# Design review: a nanobody against a bacterial anti-sigma B factor antagonist

The target is a bacterial anti-sigma B factor antagonist: MGTQNRLAITEDLTIYHAMEQKERLVAALEMADGLELDLSQVGEIDTAGLQLLILVKREAARRDKALSIVAHSPAVRQTLDFCNLAAFFGDPVVITAHEQR

The starting binder is a nanobody: EVQLVESGGGLVQPGRSLTLSCAASGFTASDYIMGWYRQAPGKQRELVAAITGGITIYADSVKGRFTISRDNAKNSIYLQMNSLRPEDTALYYCALKIIRGGGGGGLGKLYWGQGTQVTVSS

This is the structural model for those sequences.
Amino acid sequence: MGTQNRLAITEDLTIYHAMEQKERLVAALEMADGLELDLSQVGEIDTAGLQLLILVKREAARRDKALSIVAHSPAVRQTLDFCNLAAFFGDPVVITAHEQR
Amino acid sequence: EVQLVESGGGLVQPGRSLTLSCAASGFTASDYIMGWYRQAPGKQRELVAAITGGITIYADSVKGRFTISRDNAKNSIYLQMNSLRPEDTALYYCALKIIRGGGGGGLGKLYWGQGTQVTVSS
């Protein structure tokens, strides 16, 4: 019966915001047994943003804390799908229509 | 135009090693992700490894055996495949996802190579 912190990110997940977002995510992770991220309002993500999400998830695992993404924008979803990271962030496994190709 | 040229596939015995190479050309994007996928007969295409900014991502089935690396000067990625098993037999594809600019918008275009066959058999 741990506690979960829920955090909505409304800025873009890009190099312009990465340091501030890292500090915010690490702090939120330290305050609870787990972190639920709402990324539905994230309009853009670049590779700095993707790297940040991966690094924070790996840090959560090192601390035996949960981290999941509970909502996605289209941009975040497409980036995670390319790297096959949906399960890594606790998302439901999705079998996409691309499987026909 | 974007070109991805894979090389290094072949027929090898179980337990042996191969190194795959993929050279990418024809693009100038500064923000992109590259990786290796594979498709065995009758199976869905699956991620093997991806690399972004020195961060590596691996399928669970290959962790500890395969290593992805990148040479930015040559716009190339490599897949070192050690301790090969028959279940690694597949057509291996290089993939490139272009993401525009550090402050830019969402995902750009996805490109695939023609694939290089790896067959692991006694």
């Amino acid at each position: 019966m741990g506690t979960q912190n829920r955090l909505a990110i409304t800025e873009d997940l890009t190099i312009y915001h990465a340091m501030e977002q890292k500090e915010r995510l690490v702090a939120a992770l330290e305050m609870a047994d787990g972190l639920e991220l709402d990324l539905s309002q994230v309009g853009e993500i670049d590779t700095a943003g993707l790297q940040l999400l991966i690094l924070v998830k790996r840090e959560a695992a090192r601390r035996d804390k949960a981290l999941s993404i509970v909502a996605h924008s289209p941009a975040v979803r497409q980036t995670l799908d390319f790297c096959n990271l949906a399960a890594f962030f606790g998302d439901p496994v999705v079998i996409t229509a691309h499987e026909q190709r | 135009e974007v070109q991805l040229v894979e090389s290094g596939g072949g027929l090898v015995q179980p337990g042996r090693s191969l190194t795959l190479s993929c050279a990418a050309s024809g693009f100038t994007a500064s923000d992109y992700i590259m990786g290796w996928y594979r498709q065995a007969p009758g199976k869905q295409r699956e991620l093997v490894a991806a690399i972004t900014g020195g961060i590596t991502i691996y399928a669970d089935s290959v962790k500890g055996r395969f290593t992805i690396s990148r040479d930015n000067a040559k716009n190339s990625i490599y897949l070192q495949m050690n301790s090969l098993r028959p279940e690694d037999t597949a057509l291996y594809y290089c993939a490139l996802k272009i993401i525009r600019g550090g402050g830019g918008g969402g995902l750009g275009k996805l490109y695939w190579g023609q694939g290089t066959q790896v067959t692991v058999s006694s």

The site spans two helical stretches of the target, Thr47 to Arg58 and Pro74 to Leu85, and the adjoining loops, one of which carries the acidic Glu44 and Asp46. At the start, the binder's CDR1, CDR3 and framework surround target Phe82, while CDR2 lies against the first helix. Numbering is sequential along each chain, not by an antibody scheme.

All structures and outcomes here are computed predictions, untested by experiment. Each round makes one swap in the parent sequence, meaning the best binder so far.

## The contacts around target Phe82 and Gln78

Round 1 makes I33V in CDR1, where isoleucine rests against target Thr47, Phe82 and Cys83. The predicted change in binding is a decrease. The variant has no reliable placement on the target, so it is only an inference that valine, one carbon smaller, leaves this space underfilled.

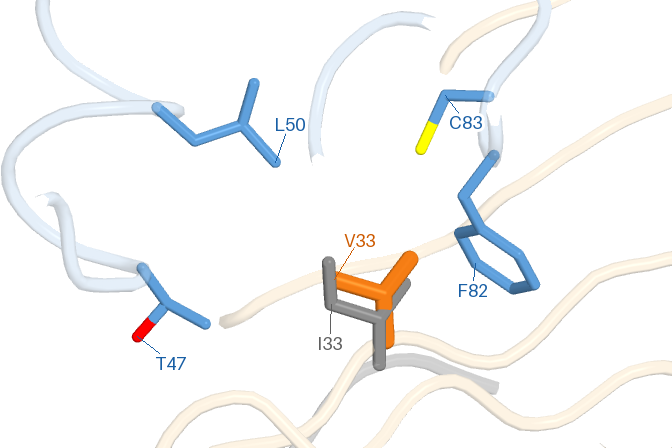
I33V beside target Thr47, Leu50, Phe82 and Cys83, with the old side chain gray, the new one orange and target residues blue. Each close-up shows one of several predicted models, with close polar atoms joined by dashes; a bond that most other predictions lack is treated as absent in the text.

Round 2 tries K97V in CDR3, where lysine lies against target Phe82. Modelled affinity falls relative to the parent sequence. Again the complex is too uncertain to read. A short, branched valine may be unable to replace the long hydrocarbon stem that lysine offers the ring.

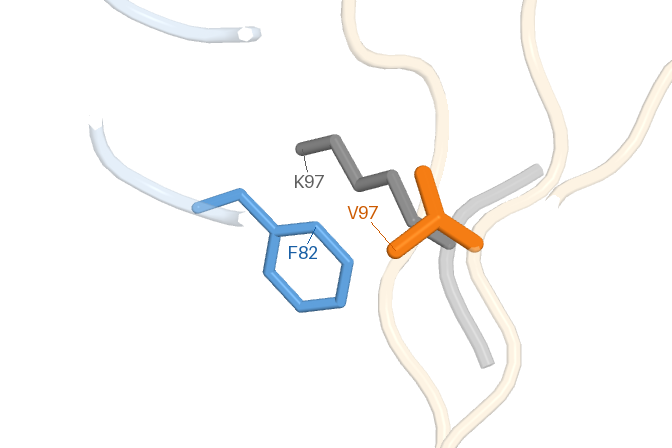
K97V beside target Phe82.

Round 3 makes L107G, removing a CDR3 side chain that touches target Gln78. Introduced into the parent sequence, it produces essentially no net change in predicted binding. Glycine holds no lasting contact, which suggests that the leucine contributes little at this stage. Leu107 stays.

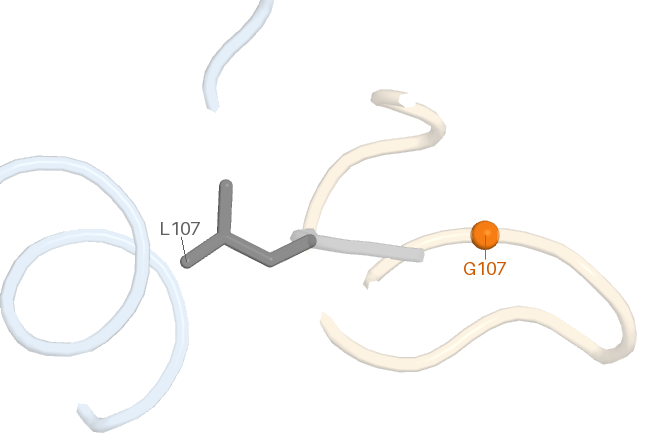
L107G, with the old binder laid onto the new pose and no target residue near enough to draw.

Round 4 tries K97F, again replacing the lysine beside target Phe82. The prediction is an improvement on this target, and the swap enters the parent sequence. Phe97 meets target Gln78 and Thr79 as well as Phe82, so its ring probably covers the helix face more fully. Elsewhere, the backbone of binder Gly108 gains a hydrogen bond to target Gln78, and binder Asp31 and Ile99 reach target Asp46 and Thr47, respectively. Binder Ile33 leaves target Thr47, and binder Ile57 leaves target Ile54.

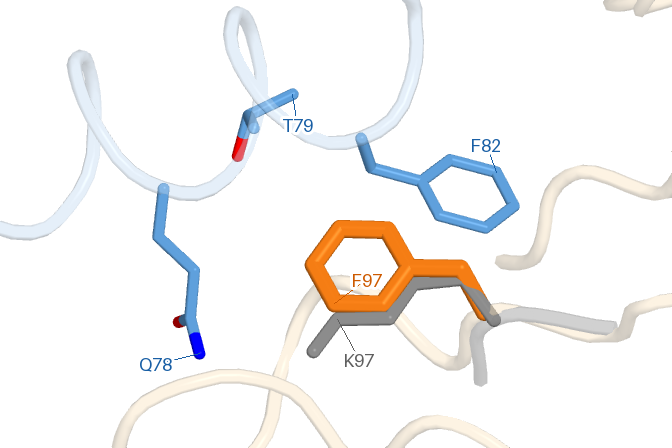
K97F beside target Gln78, Thr79 and Phe82.

Round 5 makes F97I, replacing the ring that spans target Gln78, Thr79 and Phe82. The computed change in binding is a large decrease. No dependable complex emerges. Hydrophobicity alone seems insufficient, and isoleucine, like valine, branches close to the backbone, a shape that may fit poorly here.

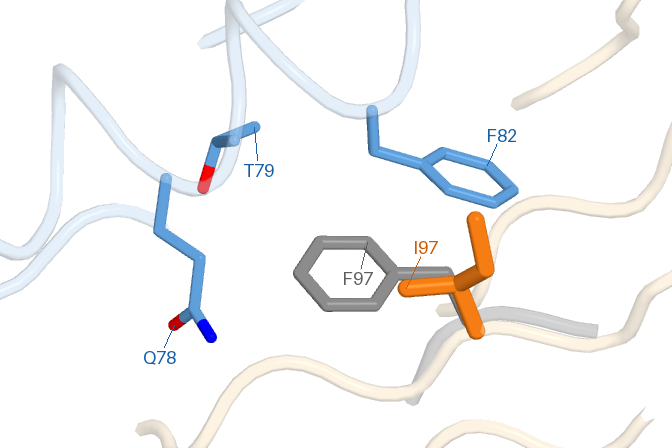
F97I laid onto the earlier design's pose, with target Gln78, Thr79 and Phe82.

## The target's Asp46 to Arg58 stretch

Round 6 tries D31T in CDR1. The aspartate hydrogen-bonds to the backbone and side chain of target Thr47, while sitting against the like-charged target Asp46. The variant's expected affinity is lower than that of the parent sequence. Thr31 only grazes Thr47, although binder Leu107 gains contact with target Ala75. The lost hydrogen bonds apparently outweigh any relief from charge repulsion.

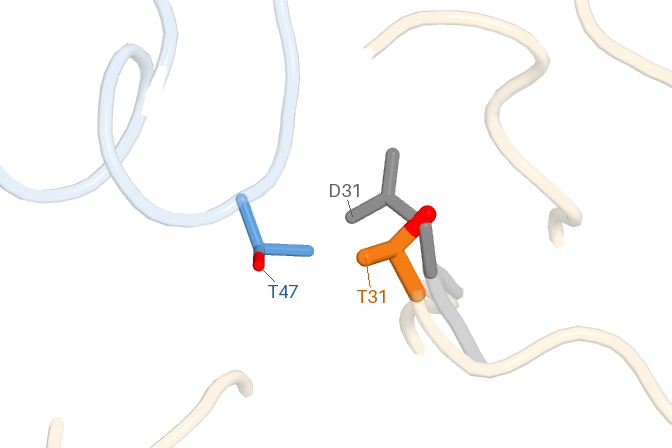
D31T beside target Thr47, with the old binder laid onto the new pose.

Round 7 makes I55R in CDR2, where isoleucine touches target Gln51 and Ile54. In the parent sequence, this produces a loss in predicted binding. Arginine contacts target Gln51 and Leu55 but gives up Ile54, and its charge comes near target Arg58. Repulsion and a poorer nonpolar fit may both contribute.

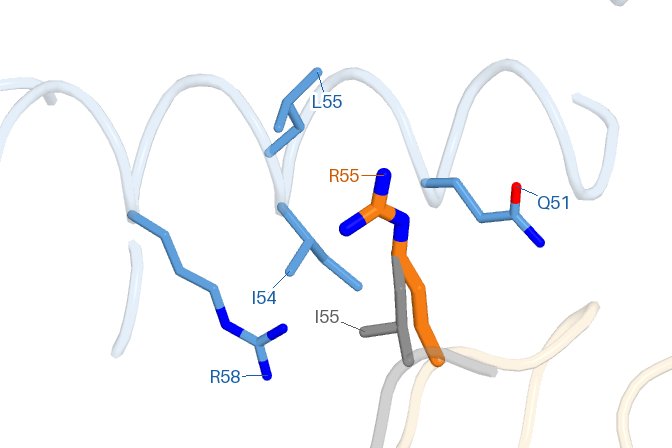
I55R beside target Gln51, Ile54, Leu55 and Arg58.

## The nonpolar faces of the two helices

Round 8 tries I33Q, replacing an isoleucine that now touches target Phe82 and Cys83. The prediction is a large impairment. Glutamine keeps only Phe82, even as binder Thr52 reaches target Leu50 and the backbone of binder Gly53 hydrogen-bonds to target Gln51. A polar amide probably pays too much to shed water in these nonpolar surroundings.

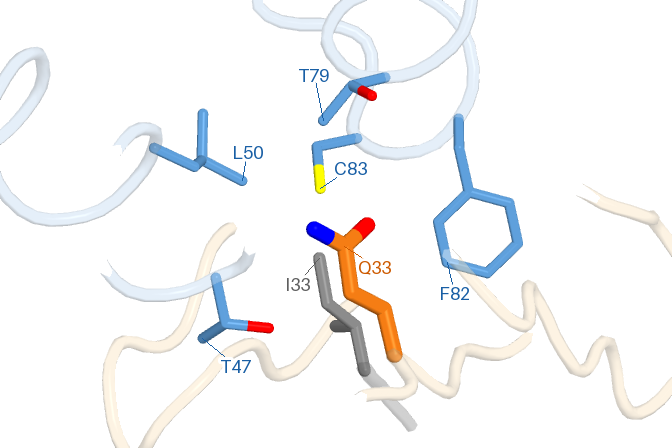
I33Q among target Thr47, Leu50, Thr79, Phe82 and Cys83.

Round 9 makes F97G, removing the side chain that contacts target Gln78, Thr79 and Phe82. The modelled change in binding is a decrease. Glycine only brushes Phe82, and CDR3 rearranges its contacts: binder Leu107 moves from Gln78 to Phe82, binder Gly108 loses its hydrogen bond, and binder Gly106 forms a backbone hydrogen bond with target Ile45. Partial compensation of this kind could explain why glycine costs less than isoleucine.

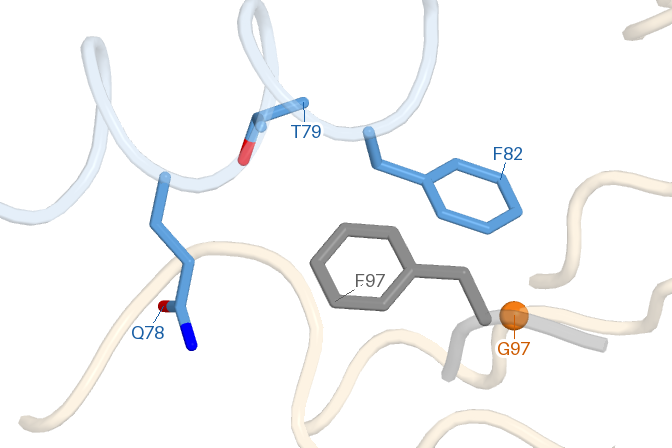
F97G beside target Gln78, Thr79 and Phe82.

Round 10 tries I33L, moving the branch point of the side chain beside target Phe82 and Cys83. Predicted affinity rises relative to the parent sequence, and the swap is carried forward. Leucine keeps Phe82 and trades Cys83 for target Thr47 and Leu50, while binder Thr52 settles against target Gln51. Because the size is unchanged, the likely gain is a shape that better bridges the two helices.

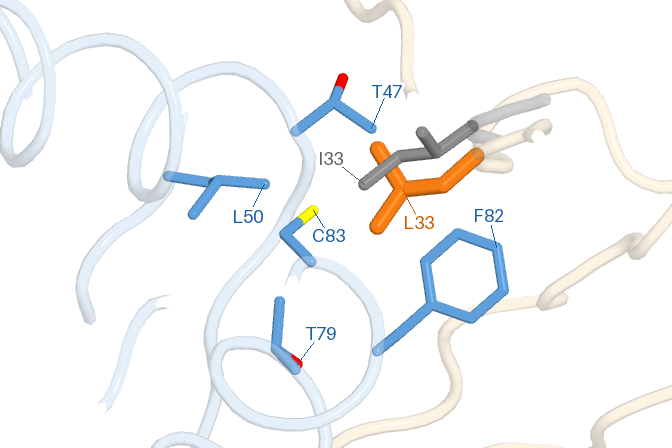
I33L among target Thr47, Leu50, Thr79, Phe82 and Cys83.

Round 11 makes I55L, where isoleucine now touches target Gln51, Ile54 and Leu55. Introduced into the parent sequence, it produces a loss in computed binding. Leucine keeps the same partners, and binder Ile57 regains target Ile54, so the contacts do not explain the result.

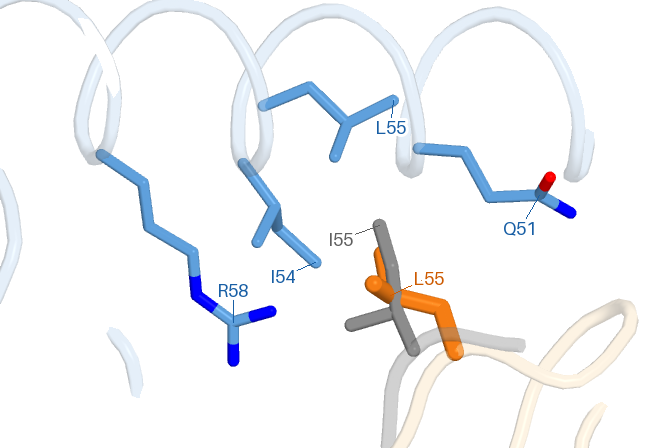
I55L beside target Gln51, Ile54, Leu55 and Arg58.

## CDR3 between the acidic loop and the second helix

Round 12 tries I99T in CDR3, where isoleucine lies against target Asp46 and Thr47. The prediction is an improvement, and Thr99 joins the parent sequence. Threonine touches only Asp46 and shows no new hydrogen bond. A smaller, polar side chain may be a better neighbour for this charged edge, though the contacts alone do not establish that.

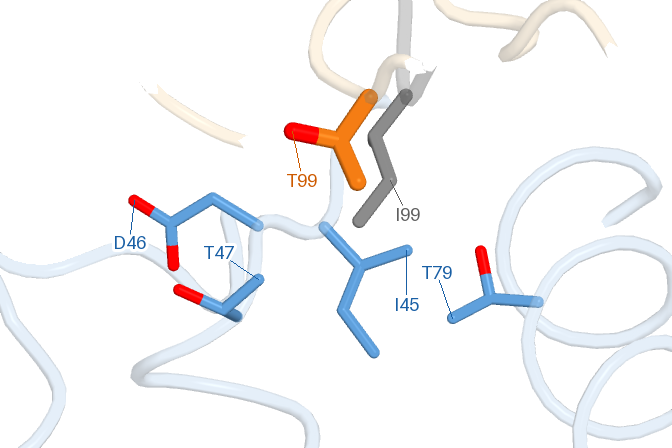
I99T beside target Ile45, Asp46, Thr47 and Thr79.

Round 13 makes F97K, putting the original lysine in place of the ring on target Gln78, Thr79 and Phe82. The expected change in binding is a large decrease. Lysine retains Thr79 and Phe82 but loses Gln78. Binder Leu107 also leaves target Pro74 and Ala75, and binder Leu33 shifts from target Thr47 to Cys83. New polar contacts, including a salt bridge from binder Arg100 to target Glu44, apparently cannot replace the ring's packing.

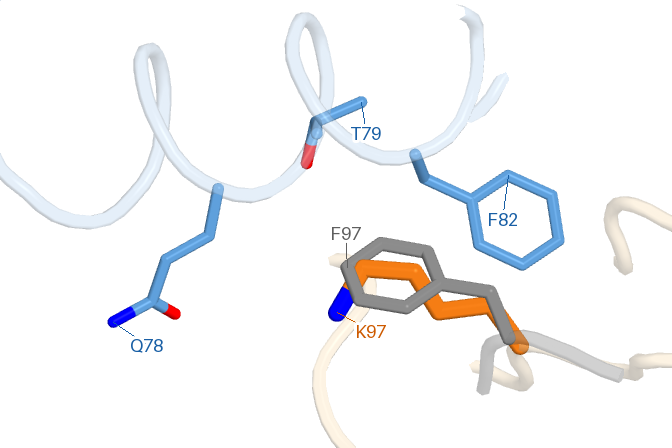
F97K beside target Gln78, Thr79 and Phe82.

Round 14 tries G106S at a CDR3 glycine that skims target Gly43, Glu44 and Ala75. The variant's modelled affinity is below that of the parent sequence. Serine finds no stable partner, and neighbouring binder Leu107 loses target Ala75. The loop may need glycine's backbone freedom to seat that leucine.

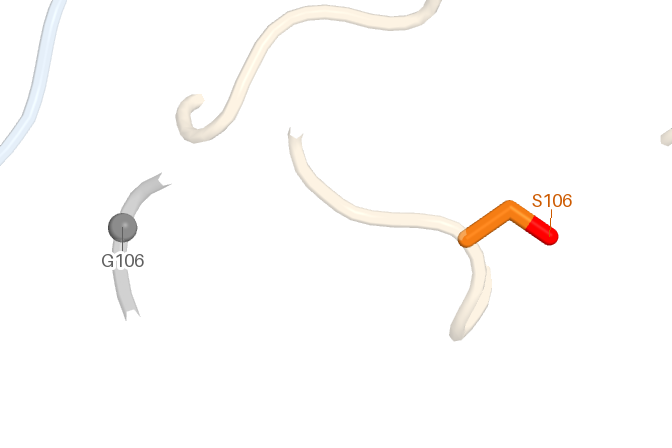
G106S, with the old binder laid onto the new pose and no target residue near enough to draw.

Round 15 makes G106A, adding a methyl group at the same light contact with target Gly43, Glu44 and Ala75. In the parent sequence, it produces a loss in predicted binding. Alanine also holds no lasting contact, and binder Leu107 again leaves Ala75. Since polar and nonpolar replacements behave alike, space or loop geometry is the likelier constraint.

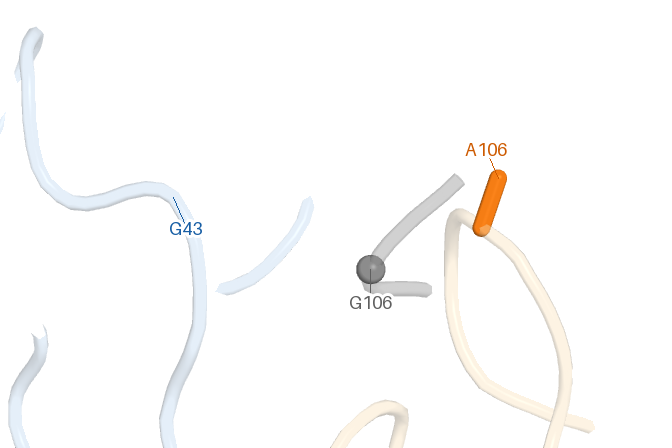
G106A beside target Gly43.

## The centre of the site, from target Thr47 to Phe82

Round 16 tries L33M, where leucine contacts target Thr47, Leu50 and Phe82. The prediction is roughly a wash, so Leu33 stays. Methionine keeps those partners and adds target Cys83, but binder Thr52 loses its hydrogen bond to target Gln51 and binder Ile55 leaves target Leu55. The local gain may be cancelled in CDR2.

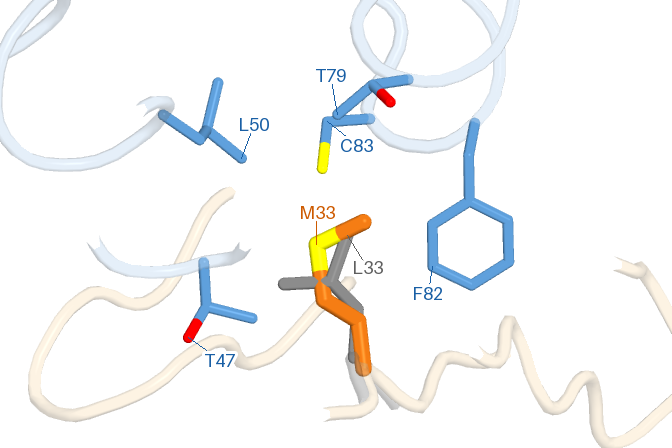
L33M among target Thr47, Leu50, Thr79, Phe82 and Cys83.

Round 17 makes F97W, enlarging the aromatic group against target Gln78, Thr79 and Phe82. The predicted change in binding is a large decrease. Despite its extra surface, tryptophan touches only Thr79 and Phe82. Its double ring is probably too bulky to sit as phenylalanine does.

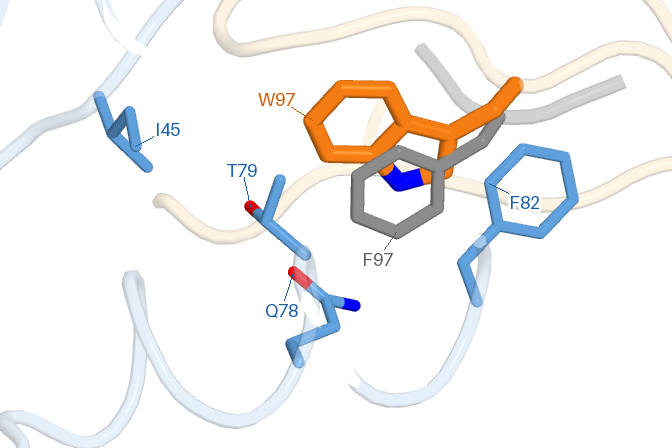
F97W beside target Ile45, Gln78, Thr79 and Phe82.

Round 18 tries D31H, replacing the aspartate that hydrogen-bonds to target Thr47 close to target Asp46. Computed affinity drops far below that of the parent sequence. Histidine touches Asp46 and hydrogen-bonds to it, but loses Thr47 altogether. Together with D31T, this suggests that the bonds to Thr47 matter specifically and that another hydrogen bond nearby is no substitute.

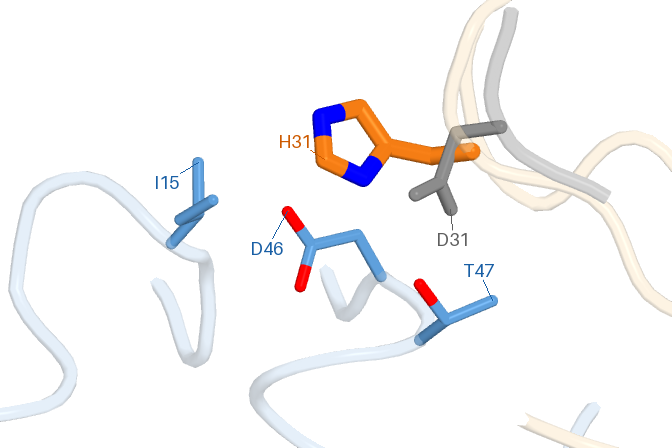
D31H beside target Ile15, Asp46 and Thr47.

Round 19 makes L33K at the leucine between target Thr47, Leu50 and Phe82. Introduced into the parent sequence, it produces a large loss in expected binding. The variant cannot be placed with confidence, so its contacts are unknown. Burying a charge in this nonpolar patch is the likely cost, consistent with the glutamine result.

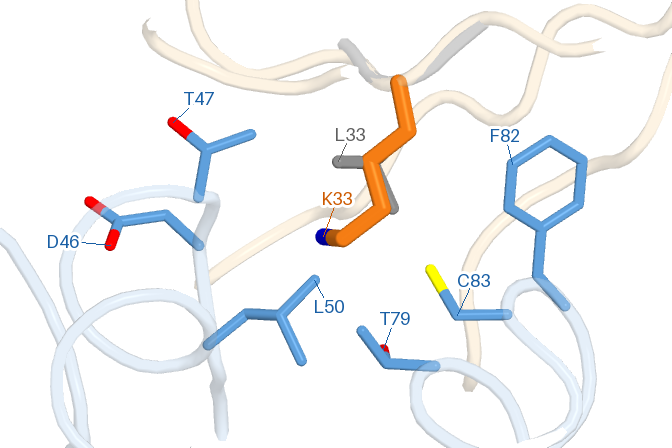
L33K laid onto the earlier design's pose, with target Asp46, Thr47, Leu50, Thr79, Phe82 and Cys83.

## The whole interface

The best design carries I33L, K97F and I99T, and is predicted to bind far better than the starting nanobody: EVQLVESGGGLVQPGRSLTLSCAASGFTASDYLMGWYRQAPGKQRELVAAITGGITIYADSVKGRFTISRDNAKNSIYLQMNSLRPEDTALYYCALFITRGGGGGGLGKLYWGQGTQVTVSS

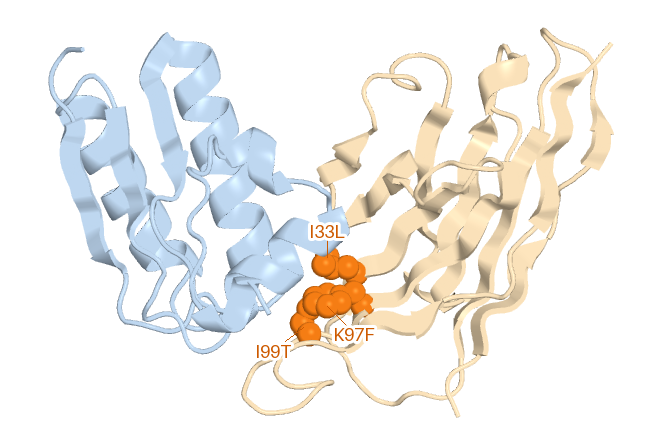
The final complex, with the target pale blue, the binder pale orange and the side chains that differ from the start as orange spheres.

The predictions favor a closely fitted nonpolar core around target Phe82. Binder position 97 does best with phenylalanine, which also covers target Gln78 and Thr79. Position 33 suits leucine or methionine, both of which reach target Leu50. Binder Tyr37, Ala95 and Leu110 complete this core, although no round tests them.

Around the core, the predictions favor binder Asp31 for its hydrogen bonds to target Thr47, isoleucine at 55 against the first helix, the small polar threonine at 99 beside target Asp46, and glycine at 106. Binder Arg100 forms a salt bridge with target Asp46 in the final model, but its contribution is untested.

On this evidence, the swaps to avoid are polar, charged or undersized residues at 33, arginine or even leucine at 55, and added side chains at 106. At 97, branched, charged, larger and absent side chains all fall short of phenylalanine. The like-charge pairing at binder Asp31 is best left alone unless a replacement can keep the hydrogen bonds to target Thr47.